Substitutions in an antibody Fv against a bacterial Imm33 domain protein

The target is a bacterial immunity protein Imm33 domain-containing protein, possibly a single domain of it: MSKKFKLRADEIKDVAKGCGGCIATDMITVHGKKVGYMYRDEPRNDMDSGWCFMWGKESEKYMDDPSNHEIYDVNTIANYSPDIVEFLDAPYGSAFERNAEGKLVEIDD

The starting Fv, with residues numbered sequentially along each chain: VH: QVQLKESGPGLVAPSQSLSITCTVSGFSLTFHGINWVRQPPGKGLEWLGMIGRRGSARYNSALKSRLSISKDNSKSQVFLKMNSLHTDDTARYYCARRFYRSLAYWGQGTTLTVSS VL: DIQMTQSPASLSASVGETVTITCRASGNIGNSLAWYQQKQGKSPQLLVYYADILADGVPSRFSGSGSGTQYSLKINSLQPEDFGSYYCQHGTGYSWTFGGGTKLEIK

Predicted structure:
């Protein structure tokens, strides 16, 4: 029943502390994939950053299943994919995807 | 269920302007971008442009001087406008919803004939 | 801008045969390539995205492969419902390009 995460709690370092909560798919935290797509919606509450992080290749069926998602501290996801950190202050409505060189770039999706 | 439906004038004279509306349902334009694609009779698919969820538009560079894409989120409508029509603009026009770097949901398309 | 060169332009094959359609990109596209099927008089349907991932509901006789600039769609054991046109497509957050298409005719 419980998920087996790639990083243990004692392996998480402070690289994006205080950025709030987010949603991410299991492809990142359970399967160890880098963030390939990320977008920021309006926060639902004062602890929510508004960020959603995903591998960016999940099928629609996978994304529609709530059990493939969890709420995390943004810092946790930054440990799996440190290159998100430079974009975390982007305005609500921002989105990023990886280009052919593997670099996160802003898009209007 | 996700649906897109194009509606347009059907027949237009050369030099006039085209306006086609894509009406969407089953999702919000505030969360999903829309692409426009056309297909001349018996020919291949040609990307025209897109509009993102935040309203920024991008265009096929060969056509951009004649194209305008806009939307109304509250009406669930996306608008394609094309000026200075030629007979070569005769095609079936589709709107489609983005799925990563592909198009998973397509409307049925609407035919435009440009004829004198 | 990336150009997509698709081949062959047309192809005839019998039910039960295996066929391969190719697309060449003018530069590295990082596997950002999709394949579509379009049956006569219908809208295109997504078959494959990210070069090799089957869209939901697509039969396993379809497969995509490739990397860099060279990509292929393979159809094993052709069925009568597979005839029609096939297109490859590259897309980014900025621009999109289709290949010229391949018309597949079943003998």
């Amino acid at each position: 029943m419980s998920k087996k995460f790639k990083l243990r709690a004692d392996e998480i370092k402070d690289v994006a502390k205080g950025c709030g909560g987010c949603i991410a798919t299991d492809m990142i935290t359970v399967h160890g994939k880098k963030v390939g797509y990320m977008y920021r919606d309006e926060p639902r509450n004062d602890m929510d950053s508004g960020w959603c992080f995903m591998w960016g290749k999940e099928s629609e069926k996978y994304m529609d299943d709530p059990s493939n998602h969890e709420i995390y501290d943004v810092n946790t996801i930054a440990n799996y994919s440190p290159d998100i950190v430079e974009f975390l202050d982007a305005p609500y409505g921002s989105a990023f995807e990886r280009n052919a060189e593997g670099k996160l770039v802003e898009i209007d999706d | 269920q996700v649906q897109l439906k194009e509606s347009g004038p059907g027949l237009v004279a050369p030099s006039q302007s085209l306006s086609i509306t894509c009406t969407v349902s089953g999702f919000s334009l505030t969360f999903h971008g829309i692409n426009w694609v056309r297909q001349p009779p018996g020919k291949g698919l040609e990307w025209l442009g897109m509009i993102g969820r935040r309203g920024s538009a991008r265009y096929n560079s060969a056509l951009k001087s004649r194209l305008s894409i806009s939307k109304d989120n509250s009406k669930s409508q996306v608008f394609l406008k094309m000026n200075s029509l030629h007979t070569d603009d005769t095609a079936r026009y589709y709107c489609a919803r983005r799925f990563y770097r592909s198009l998973a949901y397509w409307g049925q398309g609407t035919t435009l004939t440009v004829s004198s | 801008d990336i150009q997509m060169t698709q081949s062959p332009a047309s192809l005839s094959a019998s039910v039960g045969e295996t066929v391969t359609i190719t697309c060449r990109a003018s530069g590295n596209i990082g596997n950002s390539l999709a394949w579509y099927q379009q049956k006569q008089g219908k809208s295109p349907q997504l078959l494959v995205y990210y070069a090799d991932i089957l869209a939901d509901g697509v039969p396993s006789r379809f497969s995509g492969s490739g990397s860099g600039t060279q990509y292929s769609l393979k159809i094993n054991s052709l069925q009568p419902e597979d005839f029609g046109s096939y297109y490859c497509q590259h897309g980014t957050g900025y621009s999109w390009t289709f290949g010229g298409g391949t018309k597949l005719e079943i003998k």

All structures and binding outcomes here are computational predictions, and none comes from an assay.

Trial 1. If heavy-chain Arg54Ile is made, binding to the target is likely to be far poorer. In the starting design, this CDR-H2 arginine rests against target Gly93 and hydrogen bonds to its backbone. Isoleucine cannot donate that bond, but the variant cannot be placed on the target with confidence, so the cause remains uncertain. The starting design stays as the current lead.

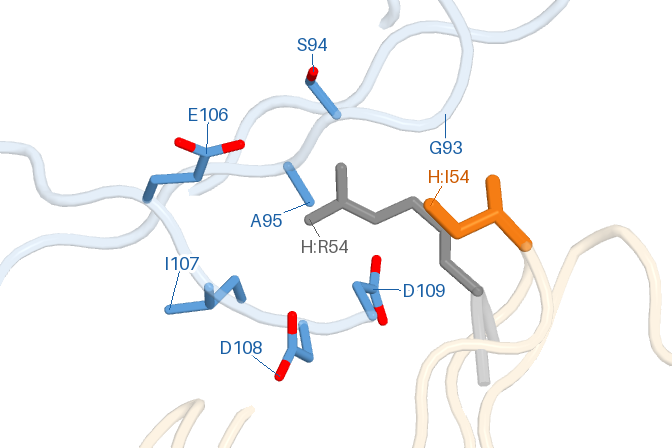
Heavy-chain Arg54Ile near target Gly93 and Glu106 to Asp109, with the old side chain gray, the new one orange and target residues blue. Throughout, dashed lines are the polar contacts of just the one model drawn; the text counts only contacts that most of the models share.

Trial 2. Once light-chain Tyr50Trp is introduced, the Fv is predicted to bind neither more tightly nor more weakly. Both rings lie against target Lys57 from CDR-L2, and the tryptophan adds a hydrogen bond to the backbone of target Gly56. Elsewhere, heavy-chain Arg98 gains contact with target Asp109, while light-chain Asp56 comes close to the like charge of target Glu60. Gains and repulsion may cancel, and Tyr50 stays.

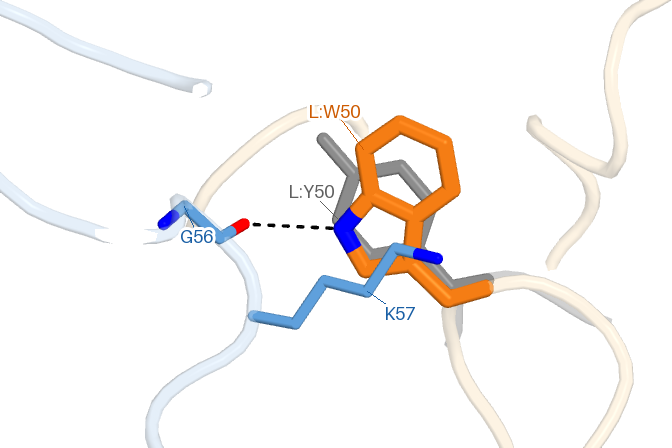
Light-chain Tyr50Trp beside target Gly56 and Lys57.

Trial 3. Heavy-chain Arg98Lys, applied to the current lead, yields a much looser binder in the model. The CDR-H3 arginine forms a salt bridge with target Glu97, whereas the lysine pairs with target Asp109. Heavy-chain Arg53 loses its own salt bridge to Asp109 and picks up hydrogen bonds to the backbone of target Gly93 and Asp109. Keeping the charge is apparently not enough, perhaps because arginine's longer, broader side chain is needed to engage Glu97. The substitution is dropped.

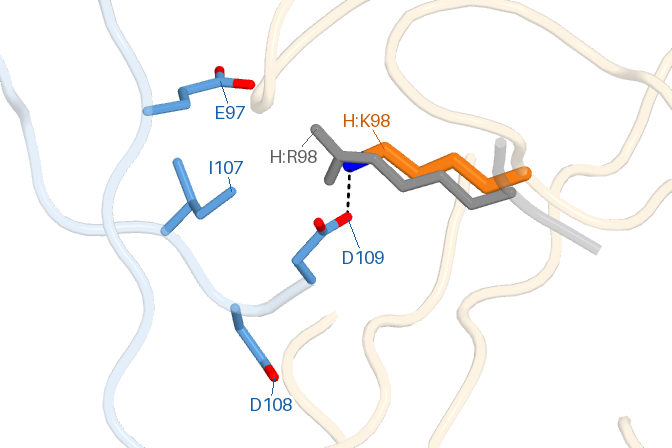
Heavy-chain Arg98Lys with target Glu97, Asp108 and Asp109.

Trial 4. In predicted binding, the heavy-chain Ser56Arg variant is improved. The CDR-H2 serine touches target Asp108 and hydrogen bonds to it through both side chain and backbone. Arginine keeps the contact and replaces those bonds with a salt bridge. A positive charge plausibly suits the target's acidic C-terminal end, enough to outweigh the loss of the bond between heavy-chain Arg54 and the target Gly93 backbone. This variant becomes the current lead.

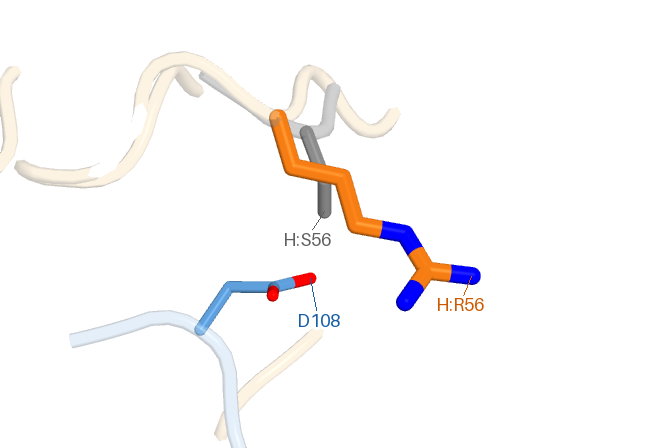
Heavy-chain Ser56Arg next to target Asp108.

Trial 5. With heavy-chain Phe99His installed, the Fv is expected to prove a superior binder. Phenylalanine at this CDR-H3 position only leans on target Glu60. Histidine lies against target Ser59 and Glu60 and hydrogen bonds to the backbone of Glu58, suggesting that a polar ring fits this polar stretch better.

The surroundings shift too. Heavy-chain Arg54 gains a salt bridge with target Asp41 and a hydrogen bond to the target Arg40 backbone, and heavy-chain Tyr100 reaches target Tyr37. Hydrogen bonds are lost from heavy-chain Tyr100 to the target Glu58 backbone, from heavy-chain Tyr105 to target Glu60, and from light-chain Asp56 to the target Lys61 backbone. His99 joins Arg56 in the current lead.

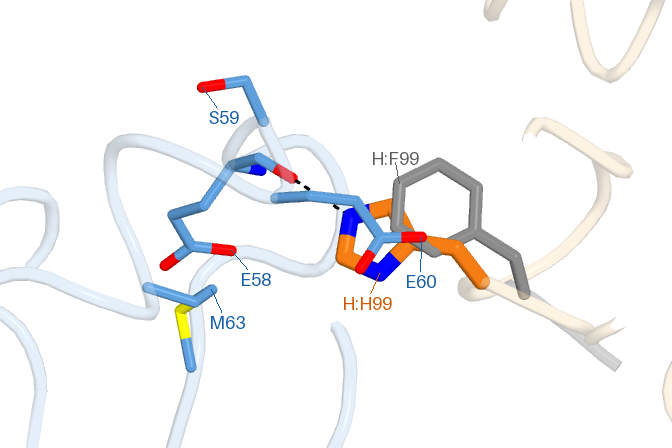
Heavy-chain Phe99His among target Glu58, Ser59, Glu60 and Met63.

Trial 6. Heavy-chain Arg56Ser and Arg98Gly, together with light-chain Gly93Trp, are predicted to render the Fv far less potent at binding than the current lead. Ser56 reduces the salt bridge with target Asp108 to a hydrogen bond. Gly98 gives up both the salt bridge to target Glu97 and a bond to the Asp108 backbone. In CDR-L3, Trp93 settles against target Ile107 and Asp108 but lacks the glycine's backbone bond to Glu97.

Heavy-chain Arg101 also loses its packing on target Glu97, and light-chain Tyr94 its bond to the target Glu106 backbone. New hydrogen bonds around target Ser59 to Lys61 do not appear to compensate. The weakened hold on Glu97 is a plausible cause, though the loss cannot be assigned to one substitution. None is kept.

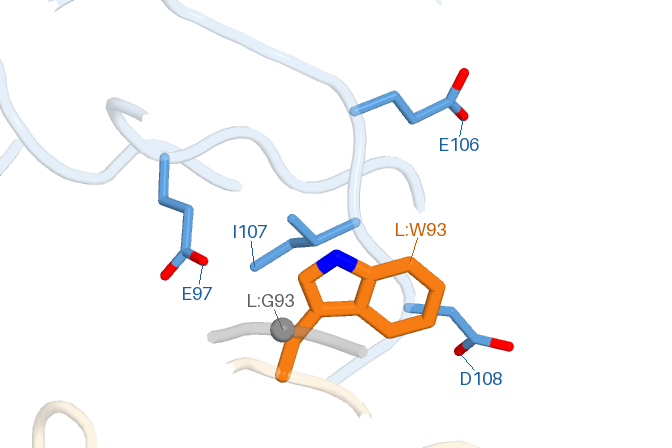
Light-chain Gly93Trp with target Glu97, Glu106, Ile107 and Asp108.

Trial 7. If heavy-chain Tyr100Arg is made, binding is likely to be poorer. The CDR-H3 tyrosine fits against target Tyr37, Gly56, Lys57 and Glu58, and hydrogen bonds to Glu58. Arginine retains the Tyr37 contact and forms a salt bridge with target Glu97, but leaves the loop from Gly56 to Glu58. The ring's fit against that loop seems worth more than another charge pair, and Tyr100 stays.

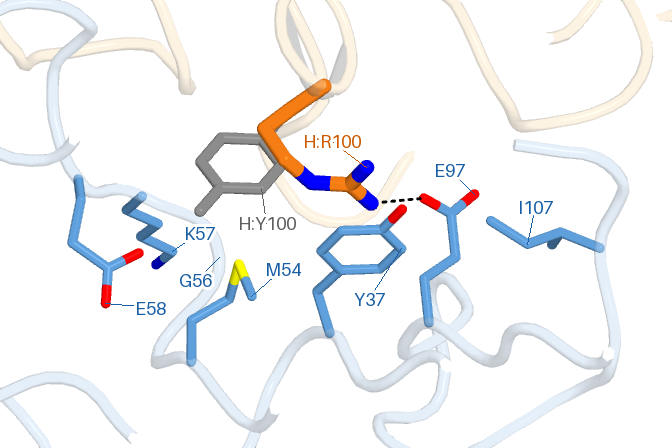
Heavy-chain Tyr100Arg with target Tyr37, Gly56 to Glu58, and Glu97.

Trial 8. Once heavy-chain Arg98His is introduced, the Fv becomes a weaker binder by prediction. Arginine reaches target Glu97 and the Asp108 backbone, while the shorter, mostly neutral histidine makes no lasting contact. Heavy-chain Arg53 and Arg54 also lose hydrogen bonds to the backbone of target Asp109 and Arg40, respectively. Every replacement at position 98 has lost the Glu97 salt bridge, which points to its importance, although the contacts do not clearly explain why lysine costs more than histidine. Arg98 stays.

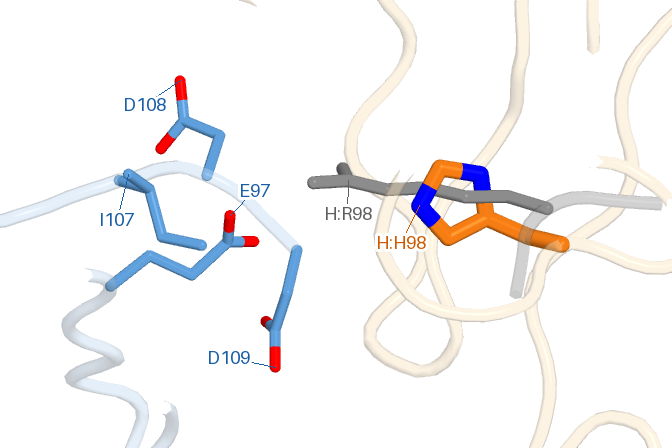
Heavy-chain Arg98His near target Glu97 and Ile107 to Asp109.

Trial 9. Light-chain Ile29Val yields a binder modelled as roughly equivalent to the current lead. Either side chain at this CDR-L1 position only grazes target Ala100, so trimming a methyl group probably changes little at the interface. The substitution is not carried forward.

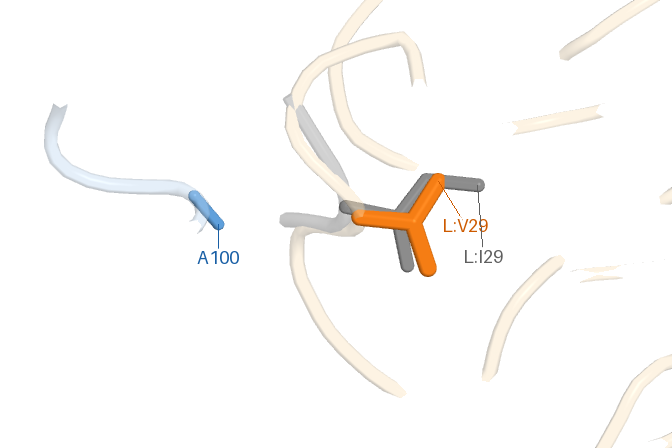
Light-chain Ile29Val near target Ala100.

Trial 10. In computed binding, the heavy-chain Gly52Lys variant is impaired. The CDR-H2 glycine scarcely meets target Asp109. Lysine lies along target Asp108 and Asp109, forming a salt bridge and a hydrogen bond with Asp108. Heavy-chain Arg54 and Arg97 also gain salt bridges, to target Glu42 and Asp64 respectively.

Against this, heavy-chain Arg53 loses its packing and backbone bond with target Asp109, and Arg54 its bond to the target Arg40 backbone. A long side chain may crowd the loop or disfavor a shape that glycine allows, but the contacts alone do not account for the result. Gly52 stays.

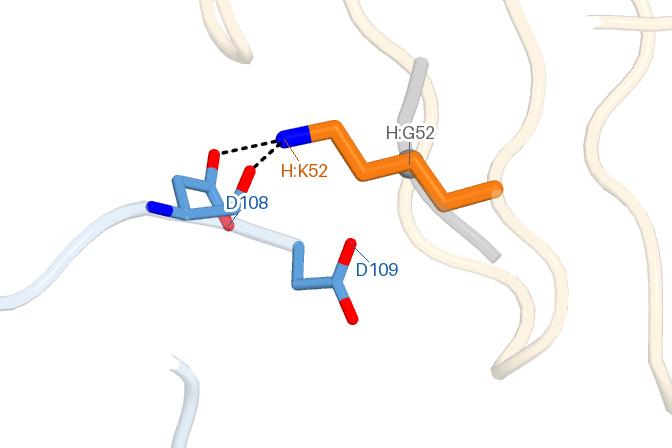
Heavy-chain Gly52Lys beside target Asp108 and Asp109.

Trial 11. With light-chain Asp56Glu installed, the Fv is expected to prove an equivalent binder. In the current lead, this CDR-L2 aspartate only brushes target Ser59 and Lys61, and the longer glutamate reaches Lys61 to form a salt bridge. A pair between flexible side chains may gain little over their interactions with water. Asp56 is retained.

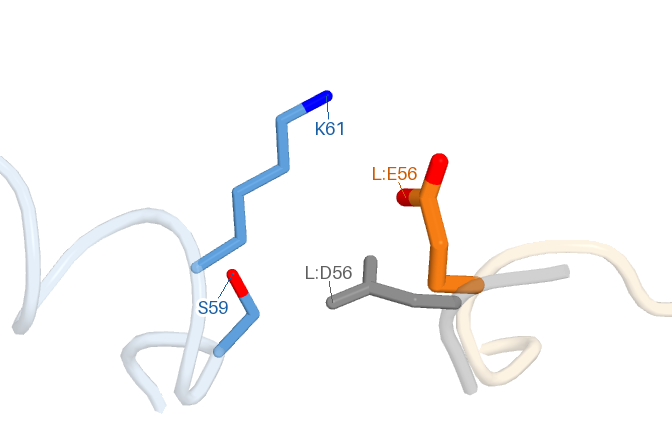
Light-chain Asp56Glu with target Ser59 and Lys61.

Trial 12. Heavy-chain Arg53Ala is predicted to render the Fv less potent at binding. The CDR-H2 arginine lies against target Tyr39 and Asp109, forms salt bridges with Asp41 and Asp109, and bonds to Asp109 backbone to backbone. Alanine keeps only a faint contact with Asp109. Heavy-chain Arg54 moves against Asp109 but loses its bond to the target Arg40 backbone, and heavy-chain Arg98 loses its bond to the target Asp108 backbone. This site appears to need both length and positive charge, and Arg53 stays.

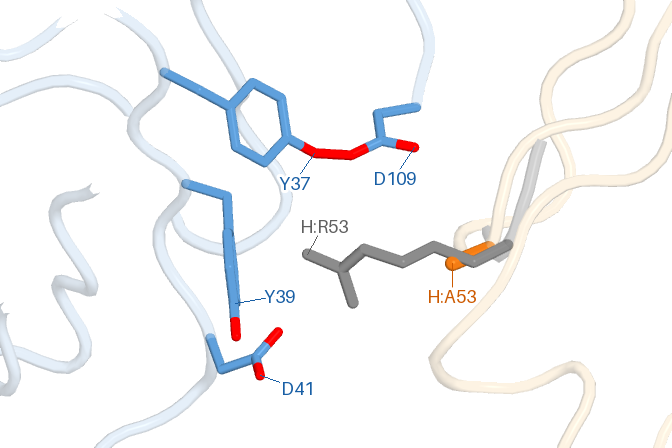
Heavy-chain Arg53Ala with target Tyr37, Tyr39, Asp41 and Asp109.

Trial 13. If heavy-chain Arg101His is made, binding is likely to be comparable. The CDR-H3 arginine rests on target Glu97, forms a salt bridge with it and hydrogen bonds to the backbone of target Arg98. Histidine keeps only the packing and a hydrogen bond to Glu97. Close polar contact may suffice here without a full charge. The current lead keeps Arg101.

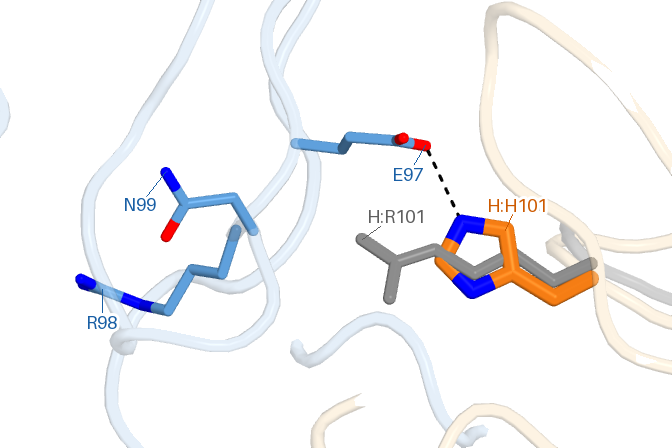
Heavy-chain Arg101His with target Glu97, Arg98 and Asn99.

Trial 14. Once heavy-chain Arg58Lys and Ala104Ser and light-chain Ile53Phe are introduced, the Fv becomes a tighter binder in the model. In CDR-H2, Lys58 preserves the arginine's salt bridge with target Asp108 and also packs against that residue. In CDR-H3, Ser104 turns a marginal contact with target Glu60 into a close one with a hydrogen bond. In CDR-L2, Phe53 keeps the isoleucine's contact with target Lys57 and extends it to Trp55.

Light-chain Asp56 regains its bond to the target Lys61 backbone, while heavy-chain Arg53, Arg54 and Arg98 lose bonds to the backbone of target Asp109, Arg40 and Asp108, respectively. Each substitution plausibly improves its local fit, but none is tested alone. All three enter the current lead.

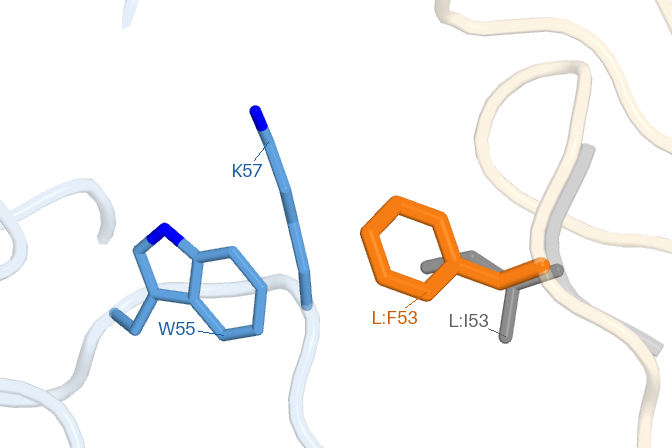
Light-chain Ile53Phe beside target Trp55 and Lys57.

Trial 15. Heavy-chain Arg101Asn with light-chain Gly30Ile and Phe53Trp yields a far looser binder by prediction. Asn101 hydrogen bonds to target Glu97 but lacks the arginine's packing, salt bridge and bond to the target Arg98 backbone. In CDR-L1, Ile30 presses on target Ala100, which glycine hardly reaches, while neighboring light-chain Asn28 loses its bond to the Ala100 backbone. Trp53 keeps target Trp55 but loses Lys57, and light-chain Tyr50 gains contact and a hydrogen bond with target Gly56.

Since the tolerated His101 keeps its packing on Glu97, losing that packing may matter, but either light-chain substitution could also be responsible. None is kept.

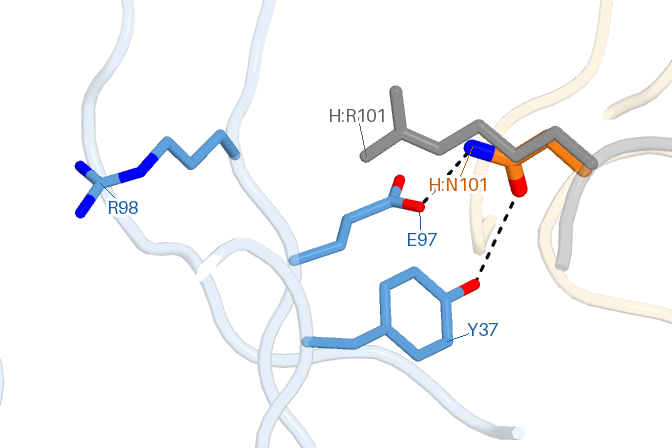
Heavy-chain Arg101Asn with target Tyr37, Glu97 and Arg98.

The best design overall comes from trial 14 and is predicted to bind far better than the start, with a confidently modelled interface. It carries heavy-chain Ser56Arg, Arg58Lys, Phe99His and Ala104Ser, and light-chain Ile53Phe: VH: QVQLKESGPGLVAPSQSLSITCTVSGFSLTFHGINWVRQPPGKGLEWLGMIGRRGRAKYNSALKSRLSISKDNSKSQVFLKMNSLHTDDTARYYCARRHYRSLSYWGQGTTLTVSS VL: DIQMTQSPASLSASVGETVTITCRASGNIGNSLAWYQQKQGKSPQLLVYYADFLADGVPSRFSGSGSGTQYSLKINSLQPEDFGSYYCQHGTGYSWTFGGGTKLEIK

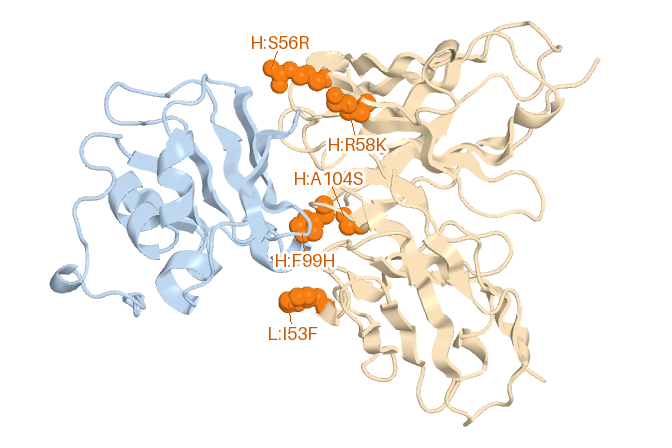
The whole final complex, with the target pale blue, the binder pale orange and the side chains that differ from the start as orange spheres.

The predictions favor a positively charged CDR-H2 facing the target's acidic residues. In the best design, heavy-chain Arg53 and Arg54 pair with target Asp41, and Arg54 also with Glu42. Heavy-chain Lys58 pairs with target Asp108, against which heavy-chain Arg56 now only packs. At target Glu97, they favor arginine or histidine at heavy-chain 101, alongside the backbone bond from light-chain Gly93. Heavy-chain Arg98 is also preferred to every replacement tried, although it shows no steady target contact in the best design.

Along target Trp55 to Glu60, the predictions favor rings and hydrogen-bond donors. Heavy-chain Tyr100 and light-chain Tyr49, Tyr50 and Phe53 surround target Lys57, while heavy-chain His99, Ser104 and Arg97 meet target Glu58 and Glu60. The evidence for Lys58, Ser104 and Phe53 is only as a group.

The predictions argue against small or nonpolar replacements for heavy-chain Arg53 and Arg54, against trading the Tyr100 ring for a charge, and against lysine in place of heavy-chain Gly52. Conservative changes at light-chain 29, 50 and 56 make little predicted difference. Even on this acidic target, a new salt bridge does not reliably help, particularly when it comes at the expense of existing contacts.